Target, a substrate-binding periplasmic protein from Terasakiella: MISVAVYRDFAPFSYRENGQAKGVDVEIAQIIADALGVRLDLFELSADENVDDDLRNAIWKGHFLDRKKADIMLHVPYDNELARRNDLVVLLAPYYREDMVVARDIKKLGRDATLGHFRYEKIAVELDSLADIYLSAAFGGSIRNNVLHFPTIQEAADQAIAQKAFGLMGPRSMVEAALGEHMAQYDIGKIPTPGLSRESWLLGVAVKSDYRQLGYAVGDIIAAMVLDGRMKTLFEKYGLTYTPPPASFYN

Starting design, a 64-residue minibinder: SLSSFVAYVLSSGLSPEEFLFELQRYLRRKRKKVREDGEDGDSEKEKQILFDLLIDYSATYGNR

Folding the sequences together gives this model.
Amino acid sequence: MISVAVYRDFAPFSYRENGQAKGVDVEIAQIIADALGVRLDLFELSADENVDDDLRNAIWKGHFLDRKKADIMLHVPYDNELARRNDLVVLLAPYYREDMVVARDIKKLGRDATLGHFRYEKIAVELDSLADIYLSAAFGGSIRNNVLHFPTIQEAADQAIAQKAFGLMGPRSMVEAALGEHMAQYDIGKIPTPGLSRESWLLGVAVKSDYRQLGYAVGDIIAAMVLDGRMKTLFEKYGLTYTPPPASFYN
Amino acid sequence: SLSSFVAYVLSSGLSPEEFLFELQRYLRRKRKKVREDGEDGDSEKEKQILFDLLIDYSATYGNR
Repeated sequence: MISVAVYRDFAPFSYRENGQAKGVDVEIAQIIADALGVRLDLFELSADENVDDDLRNAIWKGHFLDRKKADIMLHVPYDNELARRNDLVVLLAPYYREDMVVARDIKKLGRDATLGHFRYEKIAVELDSLADIYLSAAFGGSIRNNVLHFPTIQEAADQAIAQKAFGLMGPRSMVEAALGEHMAQYDIGKIPTPGLSRESWLLGVAVKSDYRQLGYAVGDIIAAMVLDGRMKTLFEKYGLTYTPPPASFYN
Repeated sequence: SLSSFVAYVLSSGLSPEEFLFELQRYLRRKRKKVREDGEDGDSEKEKQILFDLLIDYSATYGNR
């Protein structure tokens, strides 16, 4: 049996529907278990105050209520600074690049609209999201009055679909999942975000640092999934565009 | 809380990418508490603090 930590209530990556665990990260966990010839024990984690706390709670100290530990954690930032701070884990096997994107209504805005066009047109966001934070103050606050806030990304997407807004900004995975079959109405991609040097981050795997053989095995399994197209197929099953990490990770 | 999050970020030496991830998970947790516990969302002042932090992180790291 292998215990794999995933985040709770985190569609389309890890969530429950009718009591059944679903999502991209849940299926990655099952594929890892199958490749290792063991049963999966899915460990669903609530996010703590920061990723360092999540790694502590999931991997090396255990959850405060029941002291359960996972062998593997998915959806962890693949980042050197995080690795340096957390020497009891190894960060490895990046499998997805998340991008901050804007979906732009093609019929209303064409394919060339920049963020500056939303001085004149409504753009929808999830309340208290990265998009909300950025757009509320970007360009000296000139967009602020056109930013429409909704309790969920799905409600924001529904307003764009209803043509009450002509843009939707957020993480690509969240934007695509919320638009669903309406994605073709939008040009979805990264656009210039003045003042930001980074709009993307890599997501990968954490294992205990003394589980070296497990780390190597997981790395090989993830790389095989990326290289043979299974990762792309999995993301597409959930209506997502697969944006892989740089190819150099798989040489 | 916001003040705890800011203190964590300033003391931890996060990369810009890691900061983006941490900000989004802080915000996700906050939204969940608003929906479930009736807590207030971030005010415009709080959003401005987070924006300034976001830009400061980008400027510091992007100029390396």

The target site combined hydrophobic surfaces around V51, W201, L130 and I133 with many acidic residues and the basic R85 and R198. The binder's second helix supplied most of the interface, flanked by its first and third. All structures and outcomes here came from computational prediction, and real binding may differ. Each design was compared with the working design, the best one up to that point.

The first design changed I to T at position 55, in the third helix, where isoleucine rested against target G195. It scored level with the start and was set aside. Threonine kept the contact, suggesting that a smaller, more polar side chain could serve here.

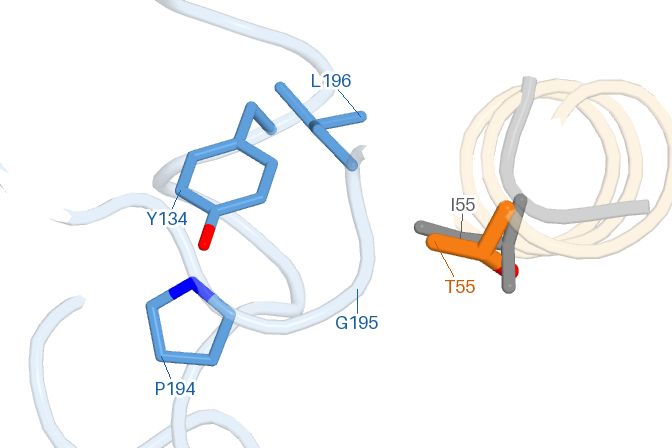
I to T at position 55 near target G195 and L196, with the old side chain gray, the new one orange and target residues blue. In every panel, a dashed line is a polar contact in that particular model; the description keeps to bonds found in a majority of the models.

The mutation L to M at position 23, in the second helix, replaced a leucine that only grazed target L130. It came out ahead in the prediction and entered the working design. Methionine packed against target L130 and I133, probably because its longer, flexible chain reached this hydrophobic patch more easily.

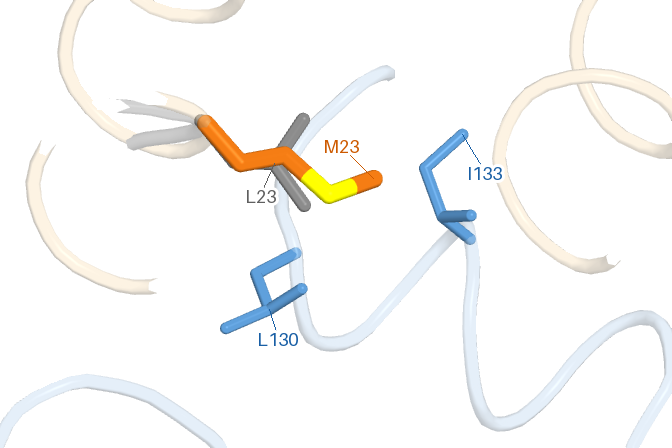
L to M at position 23, with target L130 and I133.

Near the start of that helix, E to R at position 17 replaced a glutamate that formed a salt bridge with target R198, touched W201 and lay near D79. The change was predicted to be harmful and was dropped. Arginine contacted target R198, S200 and W201, but its positive charge was probably repelled by R198.

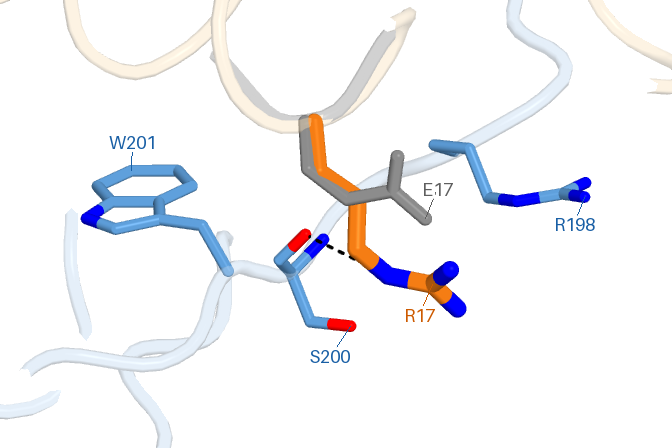
E to R at position 17, with target R198, S200 and W201.

One turn along, L to A at position 20 shortened a side chain lying against target R198, E199 and W201. This design scored below the working design, so leucine stayed. No reliable bound arrangement was predicted, leaving lost hydrophobic packing a plausible but uncertain explanation.

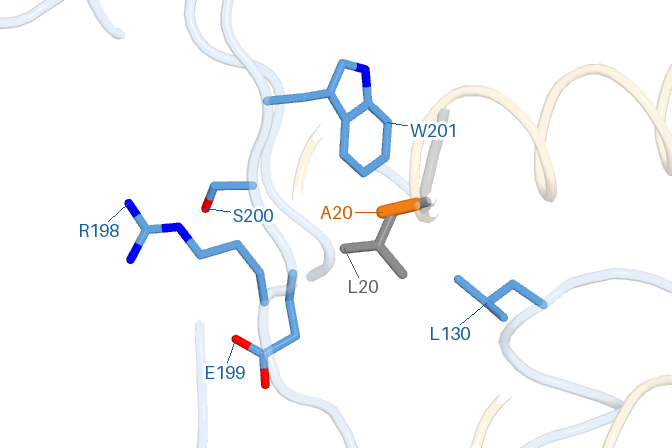
L to A at position 20, with target R198, E199 and W201.

In the third helix, F to Y at position 51 added a hydroxyl to a ring that contacted target I133, Y134, A137 and A138. The result scored above the working design and replaced it. Tyrosine touched the same residues, and elsewhere binder K32 regained a salt bridge with target D9. The local contacts did not explain the gain.

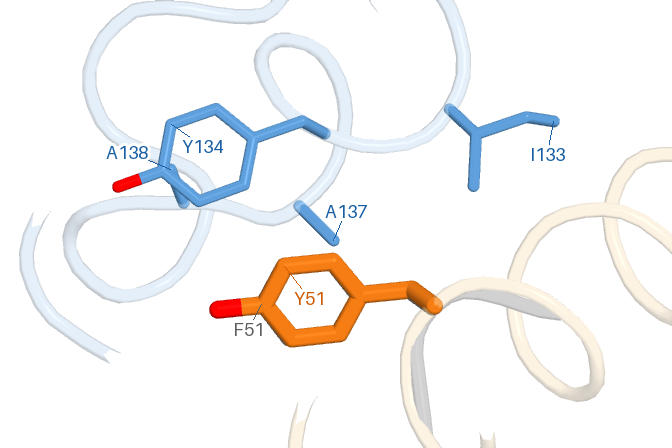
F to Y at position 51, with target I133, Y134, A137 and A138.

The mutation Q to D at position 24 fell midway along the second helix, where glutamine met target L130 and W201. It came out far ahead in the prediction and was carried forward. Aspartate retained only the W201 contact, while binder E18 gained a hydrogen bond to the backbone of target L82 and binder R31 reached target S129. The shorter side chain may have let the helix settle better, though these shifts did not clearly account for so large an effect.

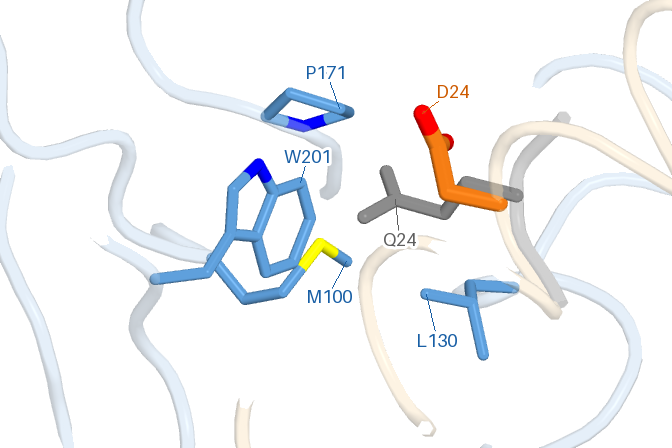
Q to D at position 24, with target L130, P171 and W201.

Next, Y to I at position 51 removed the ring spanning target I133, Y134, A137 and A138. The mutation was predicted to be harmless but brought no gain, and tyrosine remained. Isoleucine touched target I133 and S136, and binder L54 also reached I133, so rearranged packing may have made up for the missing ring.

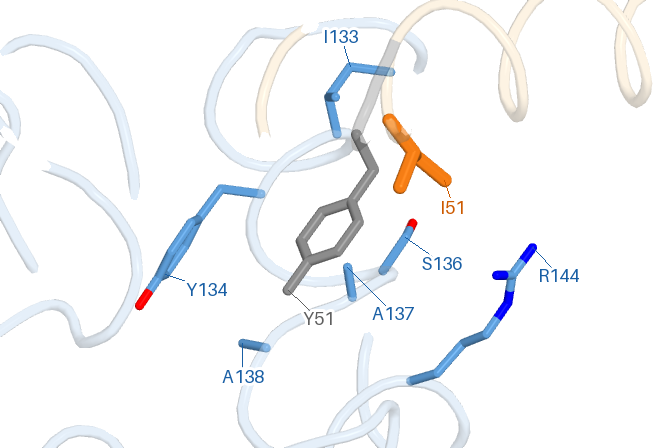
Y to I at position 51, with target I133, Y134, S136 and A137.

In the second helix, L to S at position 27 replaced a leucine seated against target S129 and L130. The design scored far below the working design and was discarded. Serine touched target S129 and hydrogen-bonded to the backbone of D128 but lost L130, and binder R31 lost its contacts with target D128 and S129. A small polar residue apparently could not replace leucine's nonpolar bulk.

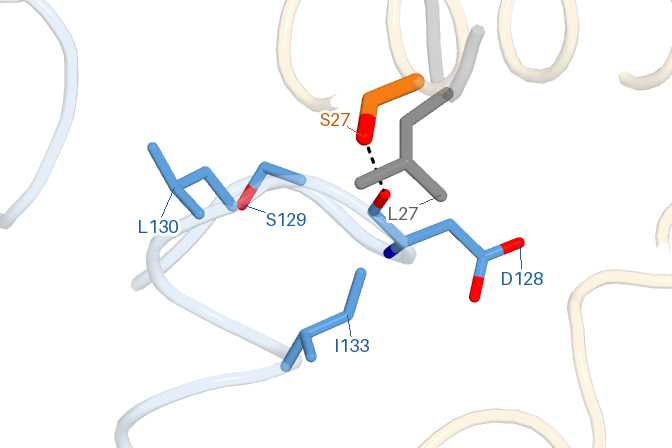
L to S at position 27, with target D128, S129 and L130.

In the loop before the third helix, D to V at position 42 replaced an aspartate that touched target D128 and hydrogen-bonded to it through the binder backbone. The mutation was predicted to be helpful and joined the working design. Valine preserved both interactions, so the likely benefit was relief of repulsion between neighboring negative charges.

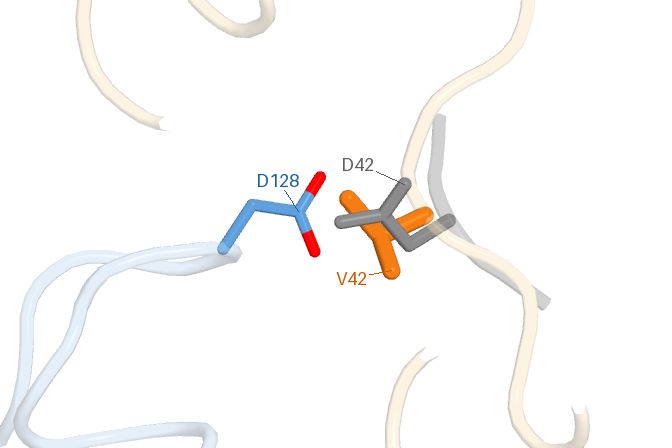
D to V at position 42, with target D128.

The mutation R to I at position 29 removed a second-helix arginine that lay along target A47, D48 and E49, with a hydrogen bond to the A47 backbone and a salt bridge to E49. The prediction was essentially unchanged, and arginine was retained. Isoleucine touched only target A47. The lost polar contacts may have been worth little, or were offset by a hydrogen bond from binder R25 to the backbone of target N50.

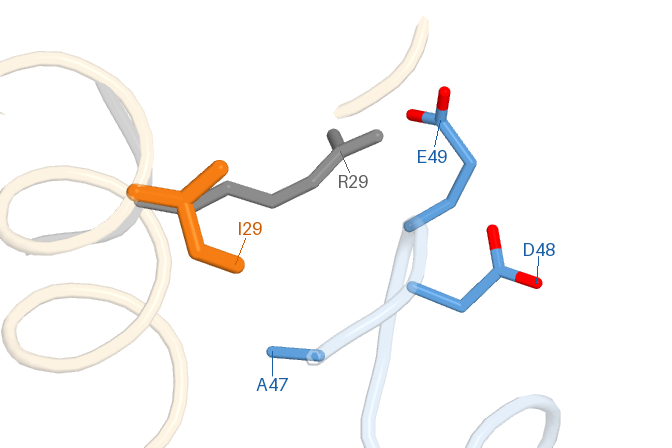
R to I at position 29, with target A47, D48 and E49.

Another design carried E to S at position 17, replacing the glutamate that paired with target R198 near W201 and D79. It tied with the working design and was not adopted. Serine touched target W201 and hydrogen-bonded to the backbone of S200. The salt bridge thus seemed replaceable, pointing to added positive charge as the reason arginine had fared worse here.

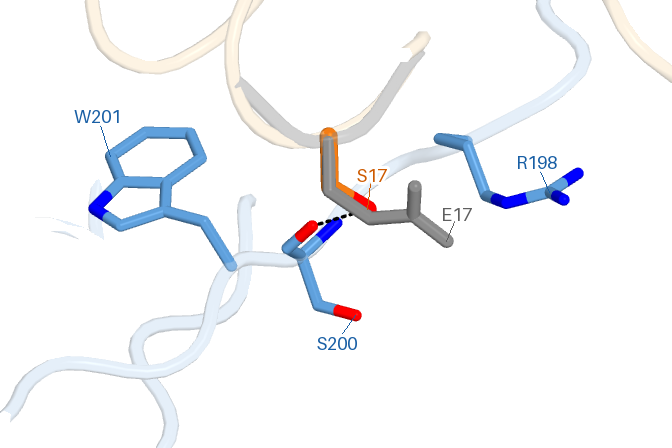
E to S at position 17, with target R198, S200 and W201.

The adjacent mutation, E to Y at position 18, replaced a glutamate that contacted target D79 and L82 and formed a salt bridge with R85. The design came out neither ahead nor behind, so glutamate stayed. Tyrosine lay against target V51, P77, D79 and L82. Broader packing and less repulsion from D79 may have balanced the lost salt bridge.

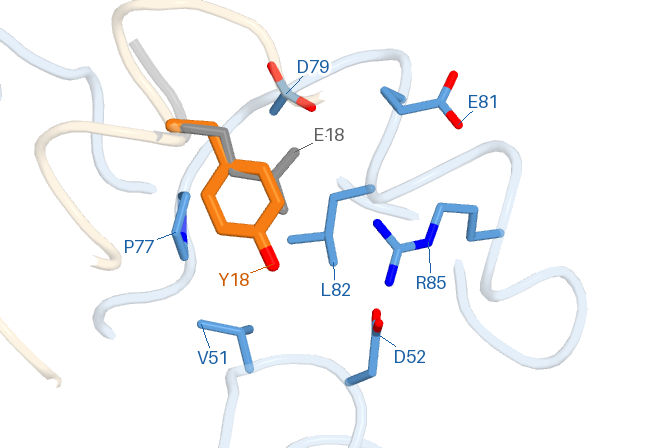
E to Y at position 18, with target V51, P77, D79, L82 and R85.

With L to K at position 27, a charged side chain replaced the leucine then touching target D128, S129 and L130. This design fell far behind in the prediction and was rejected. Lysine kept the contacts with target D128 and S129 and formed a salt bridge with E126 but, like serine, lost L130. Both results suggested that this position needed hydrophobic packing more than a new polar bond.

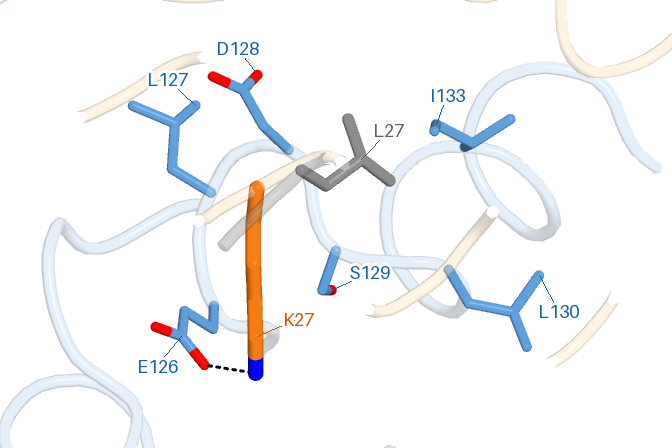
L to K at position 27, with target E126, D128, S129 and L130.

At the binder's N terminus, S to A at position 1 altered a residue that only brushed target E49. The mutation was predicted to be neutral and was left out. Alanine was similarly peripheral, which probably explained the lack of effect.

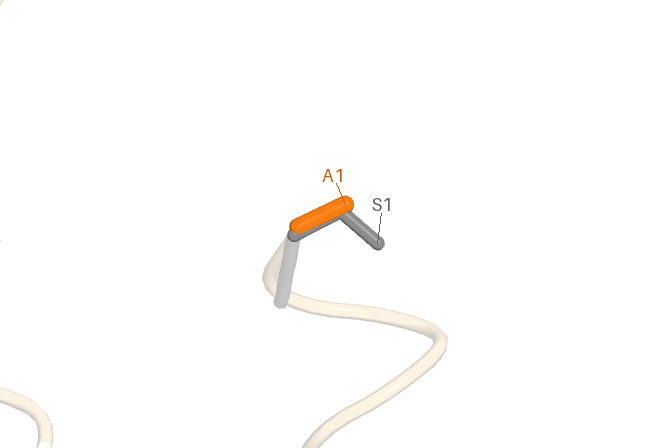
S to A at position 1, with no target residue near enough to be drawn.

Late in the second helix, K to Y at position 32 replaced a lysine that formed a salt bridge with target D9. The design scored about the same as the working design, which was kept. Tyrosine hydrogen-bonded to target R8 instead, perhaps trading one modest polar contact for another.

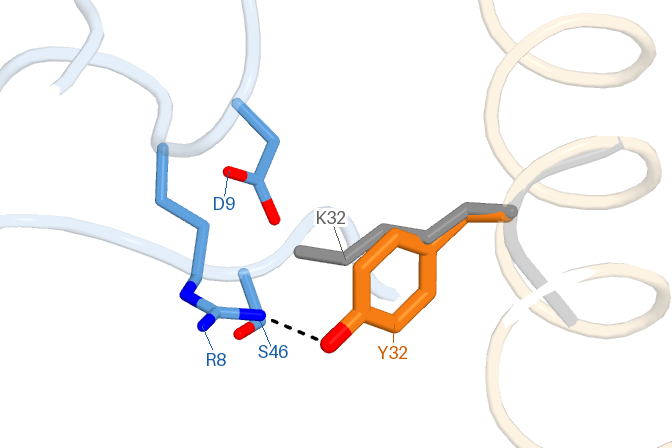
K to Y at position 32, with target R8, D9 and S46.

The best design overall combined L to M at position 23, Q to D at position 24, D to V at position 42 and F to Y at position 51. It scored far above the start, and its interface was predicted with confidence.

Final design: SLSSFVAYVLSSGLSPEEFLFEMDRYLRRKRKKVREDGEDGVSEKEKQILYDLLIDYSATYGNR

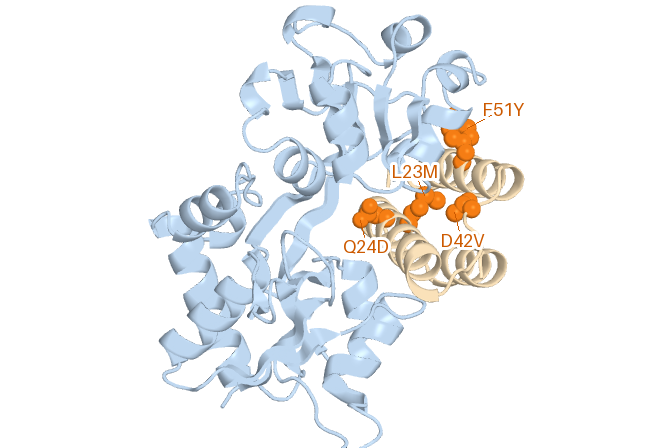
The final complex, with the target pale blue, the binder pale orange and side chains that differ from the start as orange spheres.

The predictions favored a hydrophobic face on the binder's second helix: leucine at position 27 and methionine at 23 against target L130, and leucine at 20 against target W201. Within that face, aspartate was strongly preferred to glutamine at 24. Binder F21, R25, R31 and L54 also lined the modelled interface but were never varied. Tyrosine at 51 outranked phenylalanine beside target I133, with isoleucine doing about as well as tyrosine, and uncharged valine was preferred at 42. Binder positions 1, 18, 29, 32 and 55 tolerated the substitutions tried, as 17 did serine, so several individual salt bridges appeared replaceable. The predictions disfavored polar or charged residues at 27, truncation at 20, positive charge at 17 beside target R198, and negative charge at 42 beside target D128.